How does a binder grip a site made mostly of loops, where greasy side chains and prolines sit among exposed backbone groups? Nonpolar surfaces need a partner of matching shape, while polar groups give up their water only at a cost unless a hydrogen bond replaces it. That is the problem posed by our target, a DUF4325 domain-containing protein from Treponema, and the binder is a nanobody. Every structure and every effect on binding here comes from computer prediction, and none has been measured.

The target: MRGYNIMETLKIAECGNGYQYQGPRFDDLGPDSGEEFRDEYLIPWLKNNNNASELCVDFEGTVLFTPSFLEESFGGAIRKGFEIVRKIQFKNIPPDVKQQLAKYINKAKKQ

The starting nanobody, numbered sequentially along its chain: QVQLQESGGGLVQAGGSLRLSCAASGNISSLYQVGWYRQAPGKEREFVAAILSDGSTIYADSVKGRFTISRDNAKNTVYLQMNSLKPEDTAVYYCASDSFDYWGQGTQVTVSS

Computed backbone of the complex, before any changes:
């Protein structure tokens, strides 16, 4: 294993219809929800890459960032027991949004 | 939490204009973003426009150049100026804040040909 810095990257633009405009927190509130992204894409990806040395989520293609989408996706994954979310690196995300997302991740607790 | 109320919808001929208002119950400048969405019969709700806390604006491609979103912090209101309206703009229009978790009754816009 020595000699590889394997970064596994989840590209949001390749998930579903691409999440160009992030939607609401929950599926029953509308399309492109944080709940959908968490359950259909983020958590399965975390399970498949639980031994990766580095994890990255790439927001290239996202135009509208939605606080509730981000909190439910990443904070919600932590609440479901995926502590590894705290180690994810984020790309192509505005600095103020990245800062807010870090706060959501820091505050979230396993339920 | 800040509650939002939509108003300003109506019936208008194609090529016409309307201005929608989204009035807030609290300090609208404390919100990360305020956005407009619309839903036509038989279709999913779709993004229209948003104004962010730093004043920057985002538009769906279908409305770019025709719609303008703005914010008046003194009046606690976000506006959507809709120009060059087309029949395909016919929908119920909703405003929502930060979370997009609460949708009011909306305001109907009907564009006749």
């Amino acid at each position: 294993m020595r000699g590889y810095n394997i970064m596994e990257t989840l590209k949001i633009a390749e998930c579903g219809n691409g999440y160009q405009y992030q939607g609401p927190r929950f599926d029953d509130l509308g399309p492109d929800s944080g709940e959908e992204f968490r359950d259909e894409y983020l958590i399965p990806w975390l399970k498949n890459n639980n031994n990766a040395s580095e994890l990255c989520v790439d927001f290239e293609g996202t135009v509208l960032f939605t606080p509730s989408f981000l909190e439910e996706s990443f904070g919600g994954a932590i609440r479901k027991g995926f502590e590894i979310v705290r180690k994810i690196q984020f790309k192509n995300i505005p600095p103020d949004v990245k800062q807010q997302l870090a706060k959501y991740i820091n505050k979230a607790k396993k339920q | 939490q800040v509650q939002l109320q939509e108003s300003g919808g109506g019936l208008v001929q194609a090529g016409g204009s309307l201005r929608l208002s989204c009035a807030a119950s609290g300090n609208i400048s404390s919100l990360y973003q305020v956005g407009w969405y619309r839903q036509a019969p038989g279709k999913e709700r779709e993004f229209v426009a948003a104004i962010l806390s730093d004043g920057s604006t985002i538009y769906a491609d279908s409305v770019k150049g025709r719609f303008t979103i703005s914010r008046d912090n003194a009046k606690n209101t976000v506006y959507l100026q809709m120009n060059s309206l087309k029949p395909e703009d016919t929908a119920v229009y909703y405003c929502a804040s930060d979370s997009f978790d609460y949708w009011g009754q909306g305001t109907q816009v009907t564009v006749s040909s």

At the start, the binder's Y32 in CDR1 lies against target P67. Its framework F47 meets target Y21 and L64, and I58 in CDR2 also meets L64. In CDR3, the backbone of S99 hydrogen-bonds to target S68, F100 rests on target P24 and T66, and D101 touches target L29, whose backbone bonds to the binder's W103. Each round alters the working design, the best so far, and is judged against it.

Suppose we skip the pair Y to L at position 32 and Q to E at position 33. Would we miss a better binder? No, predicted binding falls sharply. Originally, Y32 leans on target P67 and Q33 grazes the target stretch from L64 to P67. The variant has no reliable placement, so its contacts cannot be read. A charge beside that largely nonpolar stretch may be costly, but the two changes cannot be separated.

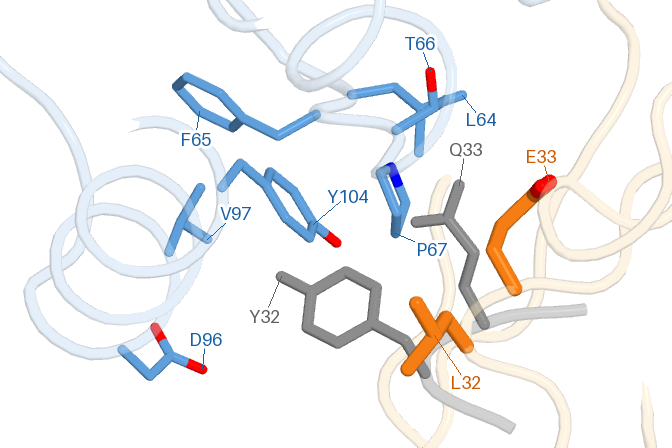
Y to L at position 32 and Q to E at position 33 near target L64 to P67, with old side chains gray, new ones orange and target residues blue. Throughout, dashed lines are the polar contacts of just the one model drawn; a bond that most other predictions lack is treated as absent in the text.

Should we expect Y to P at position 32 to boost binding? Yes, a boost is predicted, and the change enters the working design. The tyrosine's contact with target P67 goes, and the proline makes no consistent contact here. Elsewhere, binder D98 gains contact with target P67 and a backbone hydrogen bond to S68, while binder F100 reaches target G23. Perhaps a smaller, stiffer residue in CDR1 lets CDR3 settle better.

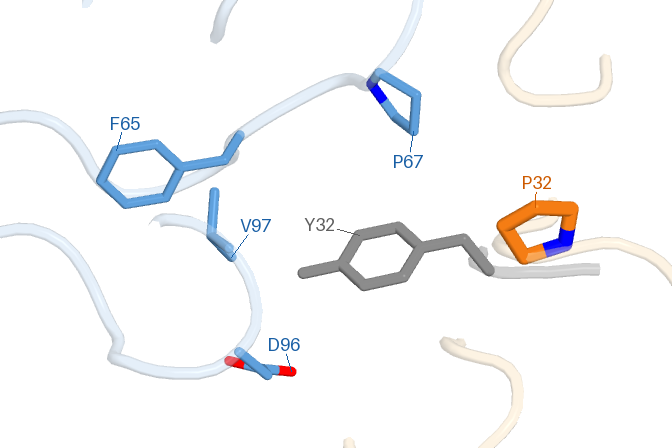
Y to P at position 32, with target F65, P67, D96 and V97.

How does the variant with F to W at position 100 compare? It is predicted to bind about as well, so F stays. The phenylalanine touches target G23, P24 and L29. Tryptophan keeps the first two, trades L29 for L64 and T66, and hydrogen-bonds to the backbone of target Q22. Binder S99 and I58 also gain contacts, but D98 loses those it just made, so gains and losses may cancel.

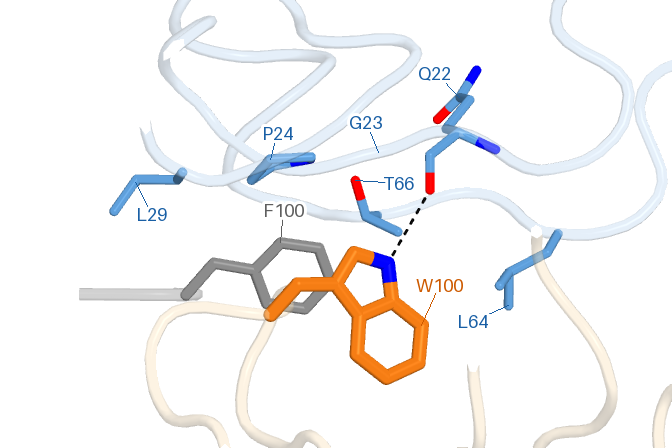
F to W at position 100, with target Q22, G23, P24, L29, L64 and T66.

What is the net effect of D to T at position 101? A net loss in predicted binding. Both side chains only brush target L29, and the one contact lost is between binder E44 and target P31. These contacts do little to explain the result, though the missing negative charge could matter.

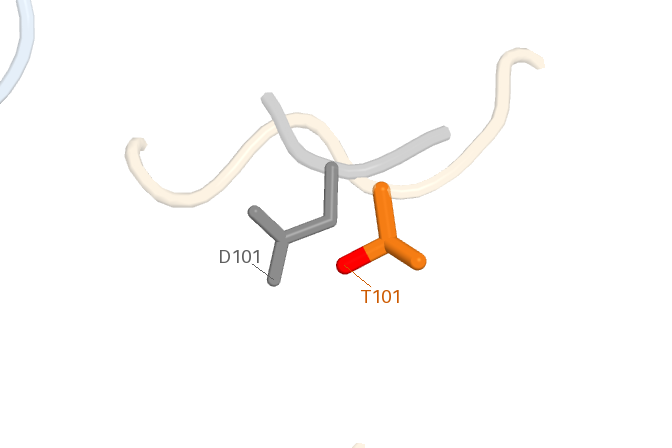
D to T at position 101, with no target residue near enough to be drawn.

True or false: I to F at position 58 makes a weaker binder? True, and the predicted loss is large. Isoleucine nestles against target V63 and L64, whereas with phenylalanine no dependable arrangement of the complex emerges. Both are hydrophobic, so the likely trouble is shape, with a broad ring fitting poorly where a compact, branched group sits.

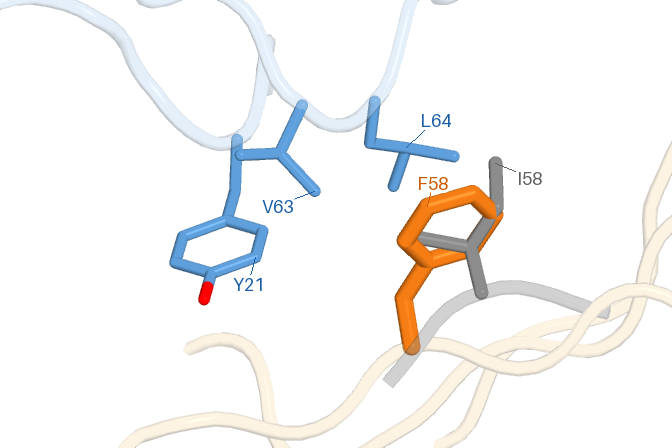
I to F at position 58, with target Y21, V63 and L64.

Does pairing Q to L at position 33 with S to K at position 56 weaken or strengthen the association? Neither, by prediction, and the pair is left behind. Leucine makes a firm contact with target T66, which glutamine only skims. Position 56 in CDR2 has no lasting contact as either residue, and binder E44 lets go of target P31. The leucine may add little, or the lysine may offset it.

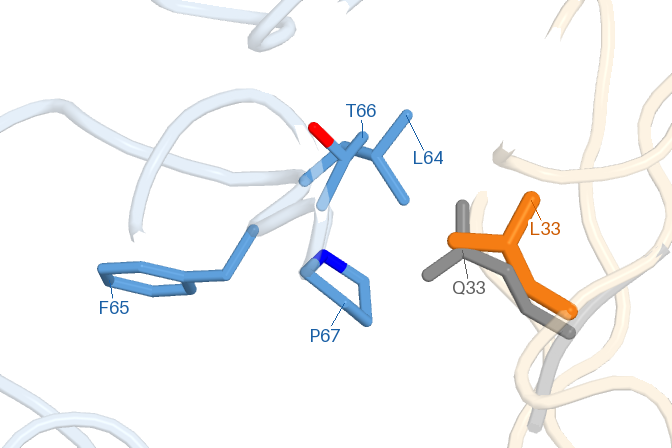
Q to L at position 33, with target L64, F65, T66 and P67.

If we pass over Q to I at position 33, do we miss a better binder? Yes, it is predicted to bind far better, and it joins the working design. Like leucine, isoleucine turns a glancing touch into solid contact with target T66. Binder I58 now reaches target Y21, the backbone of Y59 takes over from that of D61 in bonding to Y21, and binder S99 bonds to the backbone of target S68. Binder E44 and D98 each lose a contact. Isoleucine branches closer to the backbone than leucine, which may fill this spot more snugly and help seat its neighbors.

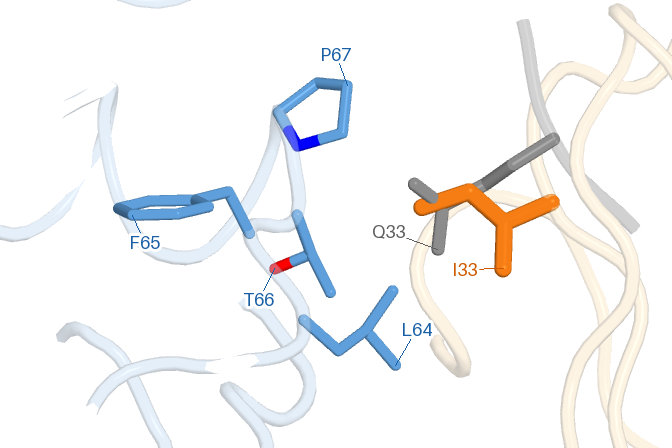
Q to I at position 33, with target L64, F65, T66 and P67.

With I33 in place, should we expect F to W at position 100 to help? No, a decline is predicted. Phenylalanine now already touches target G23, L64 and T66. Tryptophan adds target P24 and the bond to the Q22 backbone, while binder S99 loses a hydrogen bond to target S68. The larger ring may have less to offer in the reseated interface. A change that is neutral in one design can be harmful in another.

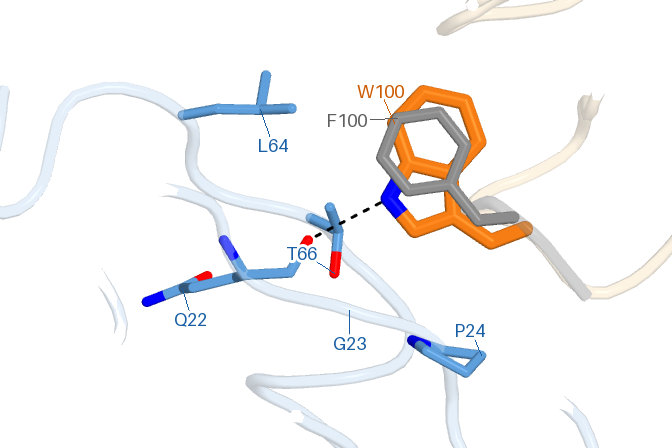
F to W at position 100 in the design carrying I33, with target Q22, G23, P24, L64 and T66.

How does the variant with D to Q at position 101 bind? Far more weakly, in the prediction. In the current design, aspartate hydrogen-bonds to the backbone of target R25 and to S68, and lies against L29. Glutamine keeps only the S68 bond, and binder S99 loses a bond to that same serine. A short carboxylate seems suited to bridging these two parts of the target in a way that a longer, neutral amide is not.

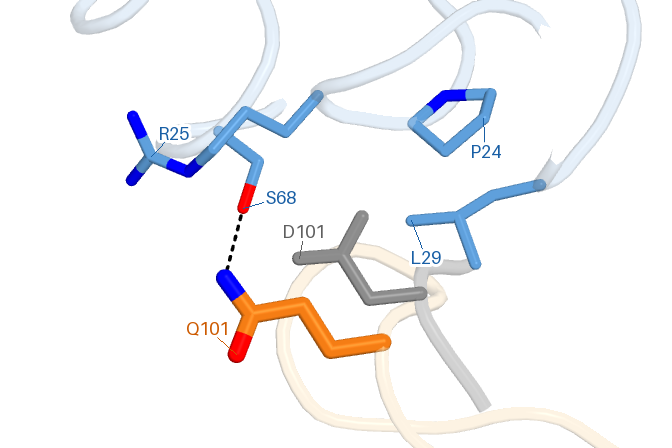
D to Q at position 101, with target P24, R25, L29 and S68.

What is the net effect of S to T at position 99? Predicted binding drops. Serine sits close against target S68 and makes two hydrogen bonds to it, one to its backbone, while threonine hardly reaches it. Binder D61 and D98 regain contacts, but F100 loses target L64 and D101 loses its bond to target R25. The hydroxyl is still there, so the extra methyl group probably disturbs a tight fit.

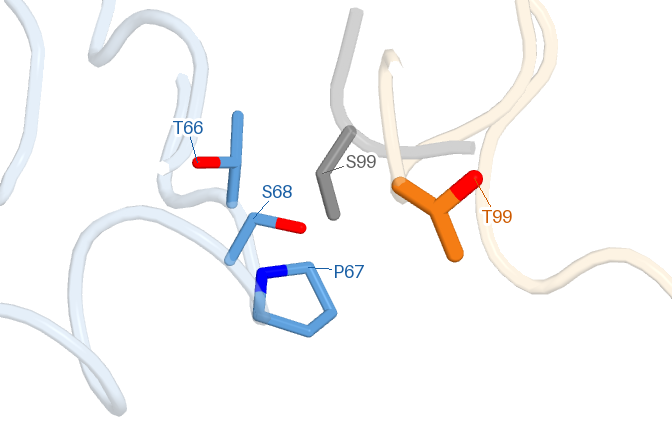
S to T at position 99, with target T66, P67 and S68.

True or false: I to F at position 33, together with I to L at position 58, weakens binding? True, by a wide predicted margin. F33 still touches target T66, and L58 keeps target V63 and L64 but loses Y21. Binder S99 gives up all its contacts with target S68, although E44 and D98 recover some of their own. The bulky ring could be displacing CDR3, or the leucine could be fitting poorly, and this round cannot tell us which.

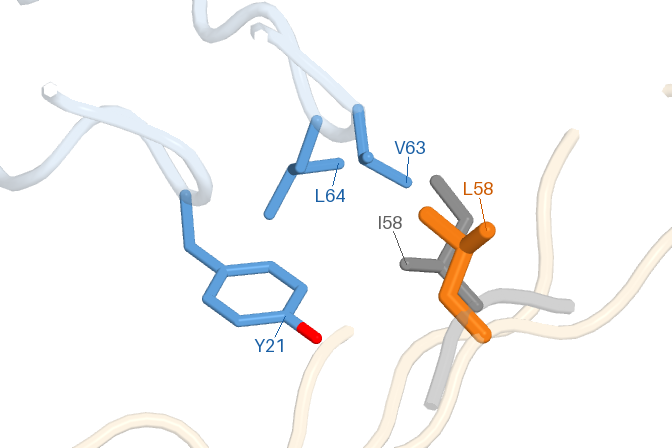
I to L at position 58, with target Y21, V63 and L64.

Does L to S at position 31, combined with Y to F at position 59, weaken or strengthen the association? It is predicted to strengthen it, and both changes pass into the working design. Position 31 in CDR1 makes no stable target contact before or after. Position 59 in CDR2 bonds to target Y21 through its backbone, so removing the ring's hydroxyl leaves that bond intact. Binder S99 even loses one bond to target S68. The contacts do not account for the gain, and neither change can be credited alone.

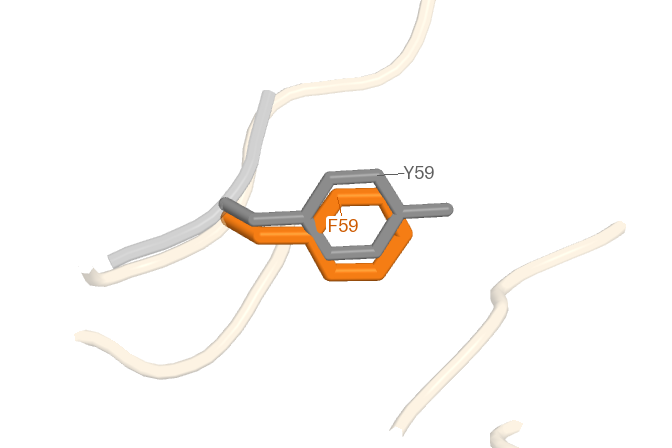
Y to F at position 59, with no target residue near enough to be drawn.

Would leaving out S to Y at position 99 cost us a better binder? No, its predicted binding is much poorer. Tyrosine spreads over target P67 and S68 but gives up serine's hydrogen bond to the S68 backbone. As with threonine, a larger residue seems unable to put its hydroxyl where serine does.

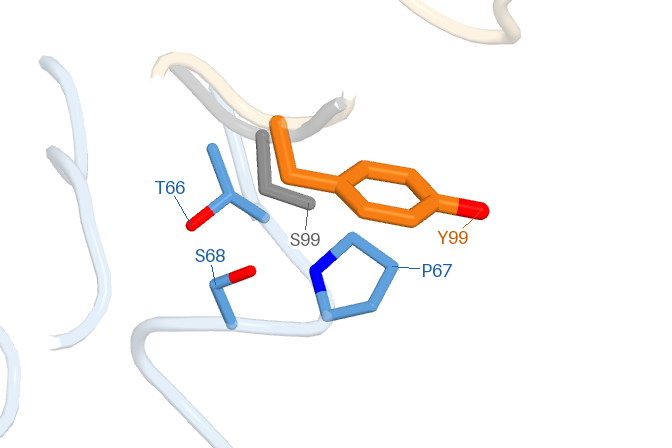
S to Y at position 99, with target T66, P67 and S68.

Should we expect a boost when S to Y at position 99 comes with I to L at position 58? No, expect a steep decline. Y99 leaves target S68 for T66 and P67, and L58 retains only target L64. Binder I33, R45 and F47 each lose a contact, while W103 gains one with target P31. Since the tyrosine alone is so damaging in the prediction, the leucine's share is unclear.

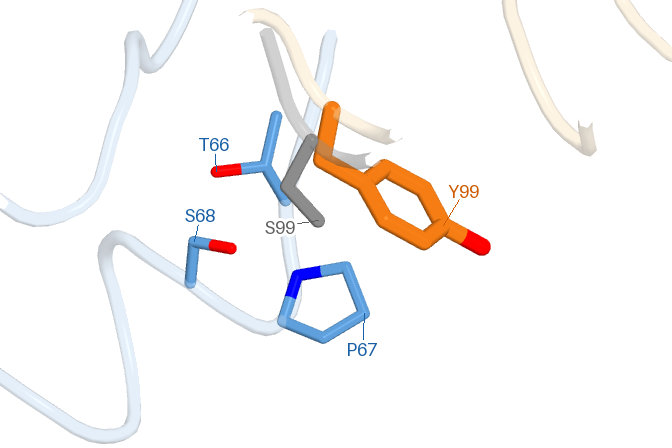
S to Y at position 99 in the variant also carrying L58, with target T66, P67 and S68.

How does the variant with I to L at position 58 and D to Y at position 101 compare? It is predicted to bind much more weakly. L58 again loses target Y21. Y101 stays against target L29 but makes neither of aspartate's hydrogen bonds, to target R25 and S68. Binder S99 also parts from target S68, and F100 from T66. The broken polar network is a plausible cause, though either change may contribute.

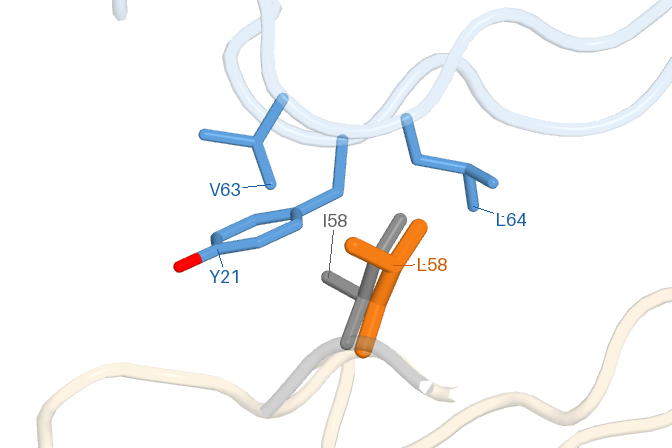
I to L at position 58 in the variant also carrying Y101, with target Y21, V63 and L64.

What is the net effect of F to L at position 100? A net loss is predicted. Phenylalanine spans target G23, P24, L64 and T66, while leucine holds only the first two, and a regained bond between binder S99 and target S68 does not compensate. Leucine appears too small to join the two target loops, just as tryptophan may be larger than they need.

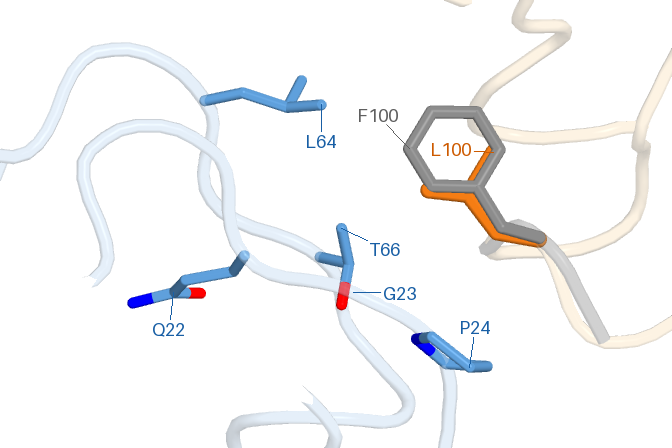
F to L at position 100, with target Q22, G23, P24, L64 and T66.

The best design overall carries four changes: L to S at position 31, Y to P at 32, Q to I at 33 and Y to F at 59. It is predicted to bind far better than the start, with a confidently modelled interface.

Its sequence: QVQLQESGGGLVQAGGSLRLSCAASGNISSSPIVGWYRQAPGKEREFVAAILSDGSTIFADSVKGRFTISRDNAKNTVYLQMNSLKPEDTAVYYCASDSFDYWGQGTQVTVSS

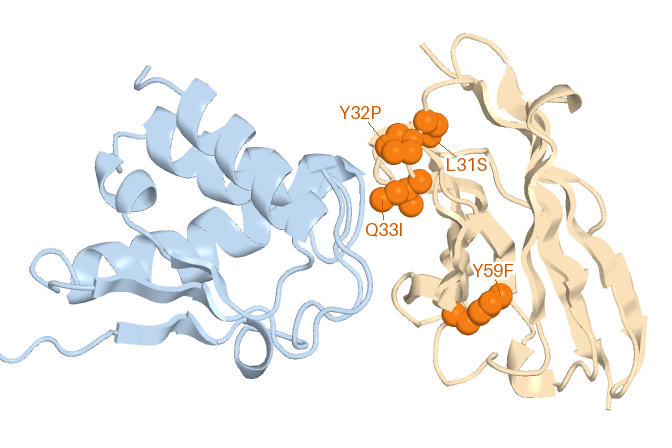
The final complex, with the target pale blue, the binder pale orange and the side chains that differ from the start as orange spheres.

So what does this target want? The predictions favor closely fitted nonpolar side chains around target Y21, V63, L64 and T66, supplied by the binder's I33, F47 and I58, with F100 bridging across to target G23 and P24. They prefer proline to tyrosine at position 32, which in the final model rests against target P67. The pair S31 and F59 is favored too, for reasons that remain unclear.

For the polar groups, they favor short partners: serine at binder position 99 for target S68, and aspartate at 101 to link S68 with the backbone of target R25. The framework completes the interface, with binder Y37 and R45 against target P31, and R45 and W103 bonding to the backbone of target L29.

The predictions argue against enlarging position 99, replacing the aspartate at 101, putting phenylalanine at 58, or exchanging F100 for leucine or tryptophan. Leucine at 58 and glutamate or phenylalanine at 33 also look unpromising, though they appear only alongside other changes. At this site, the size and shape of a side chain seem to matter more than how much of the target it touches.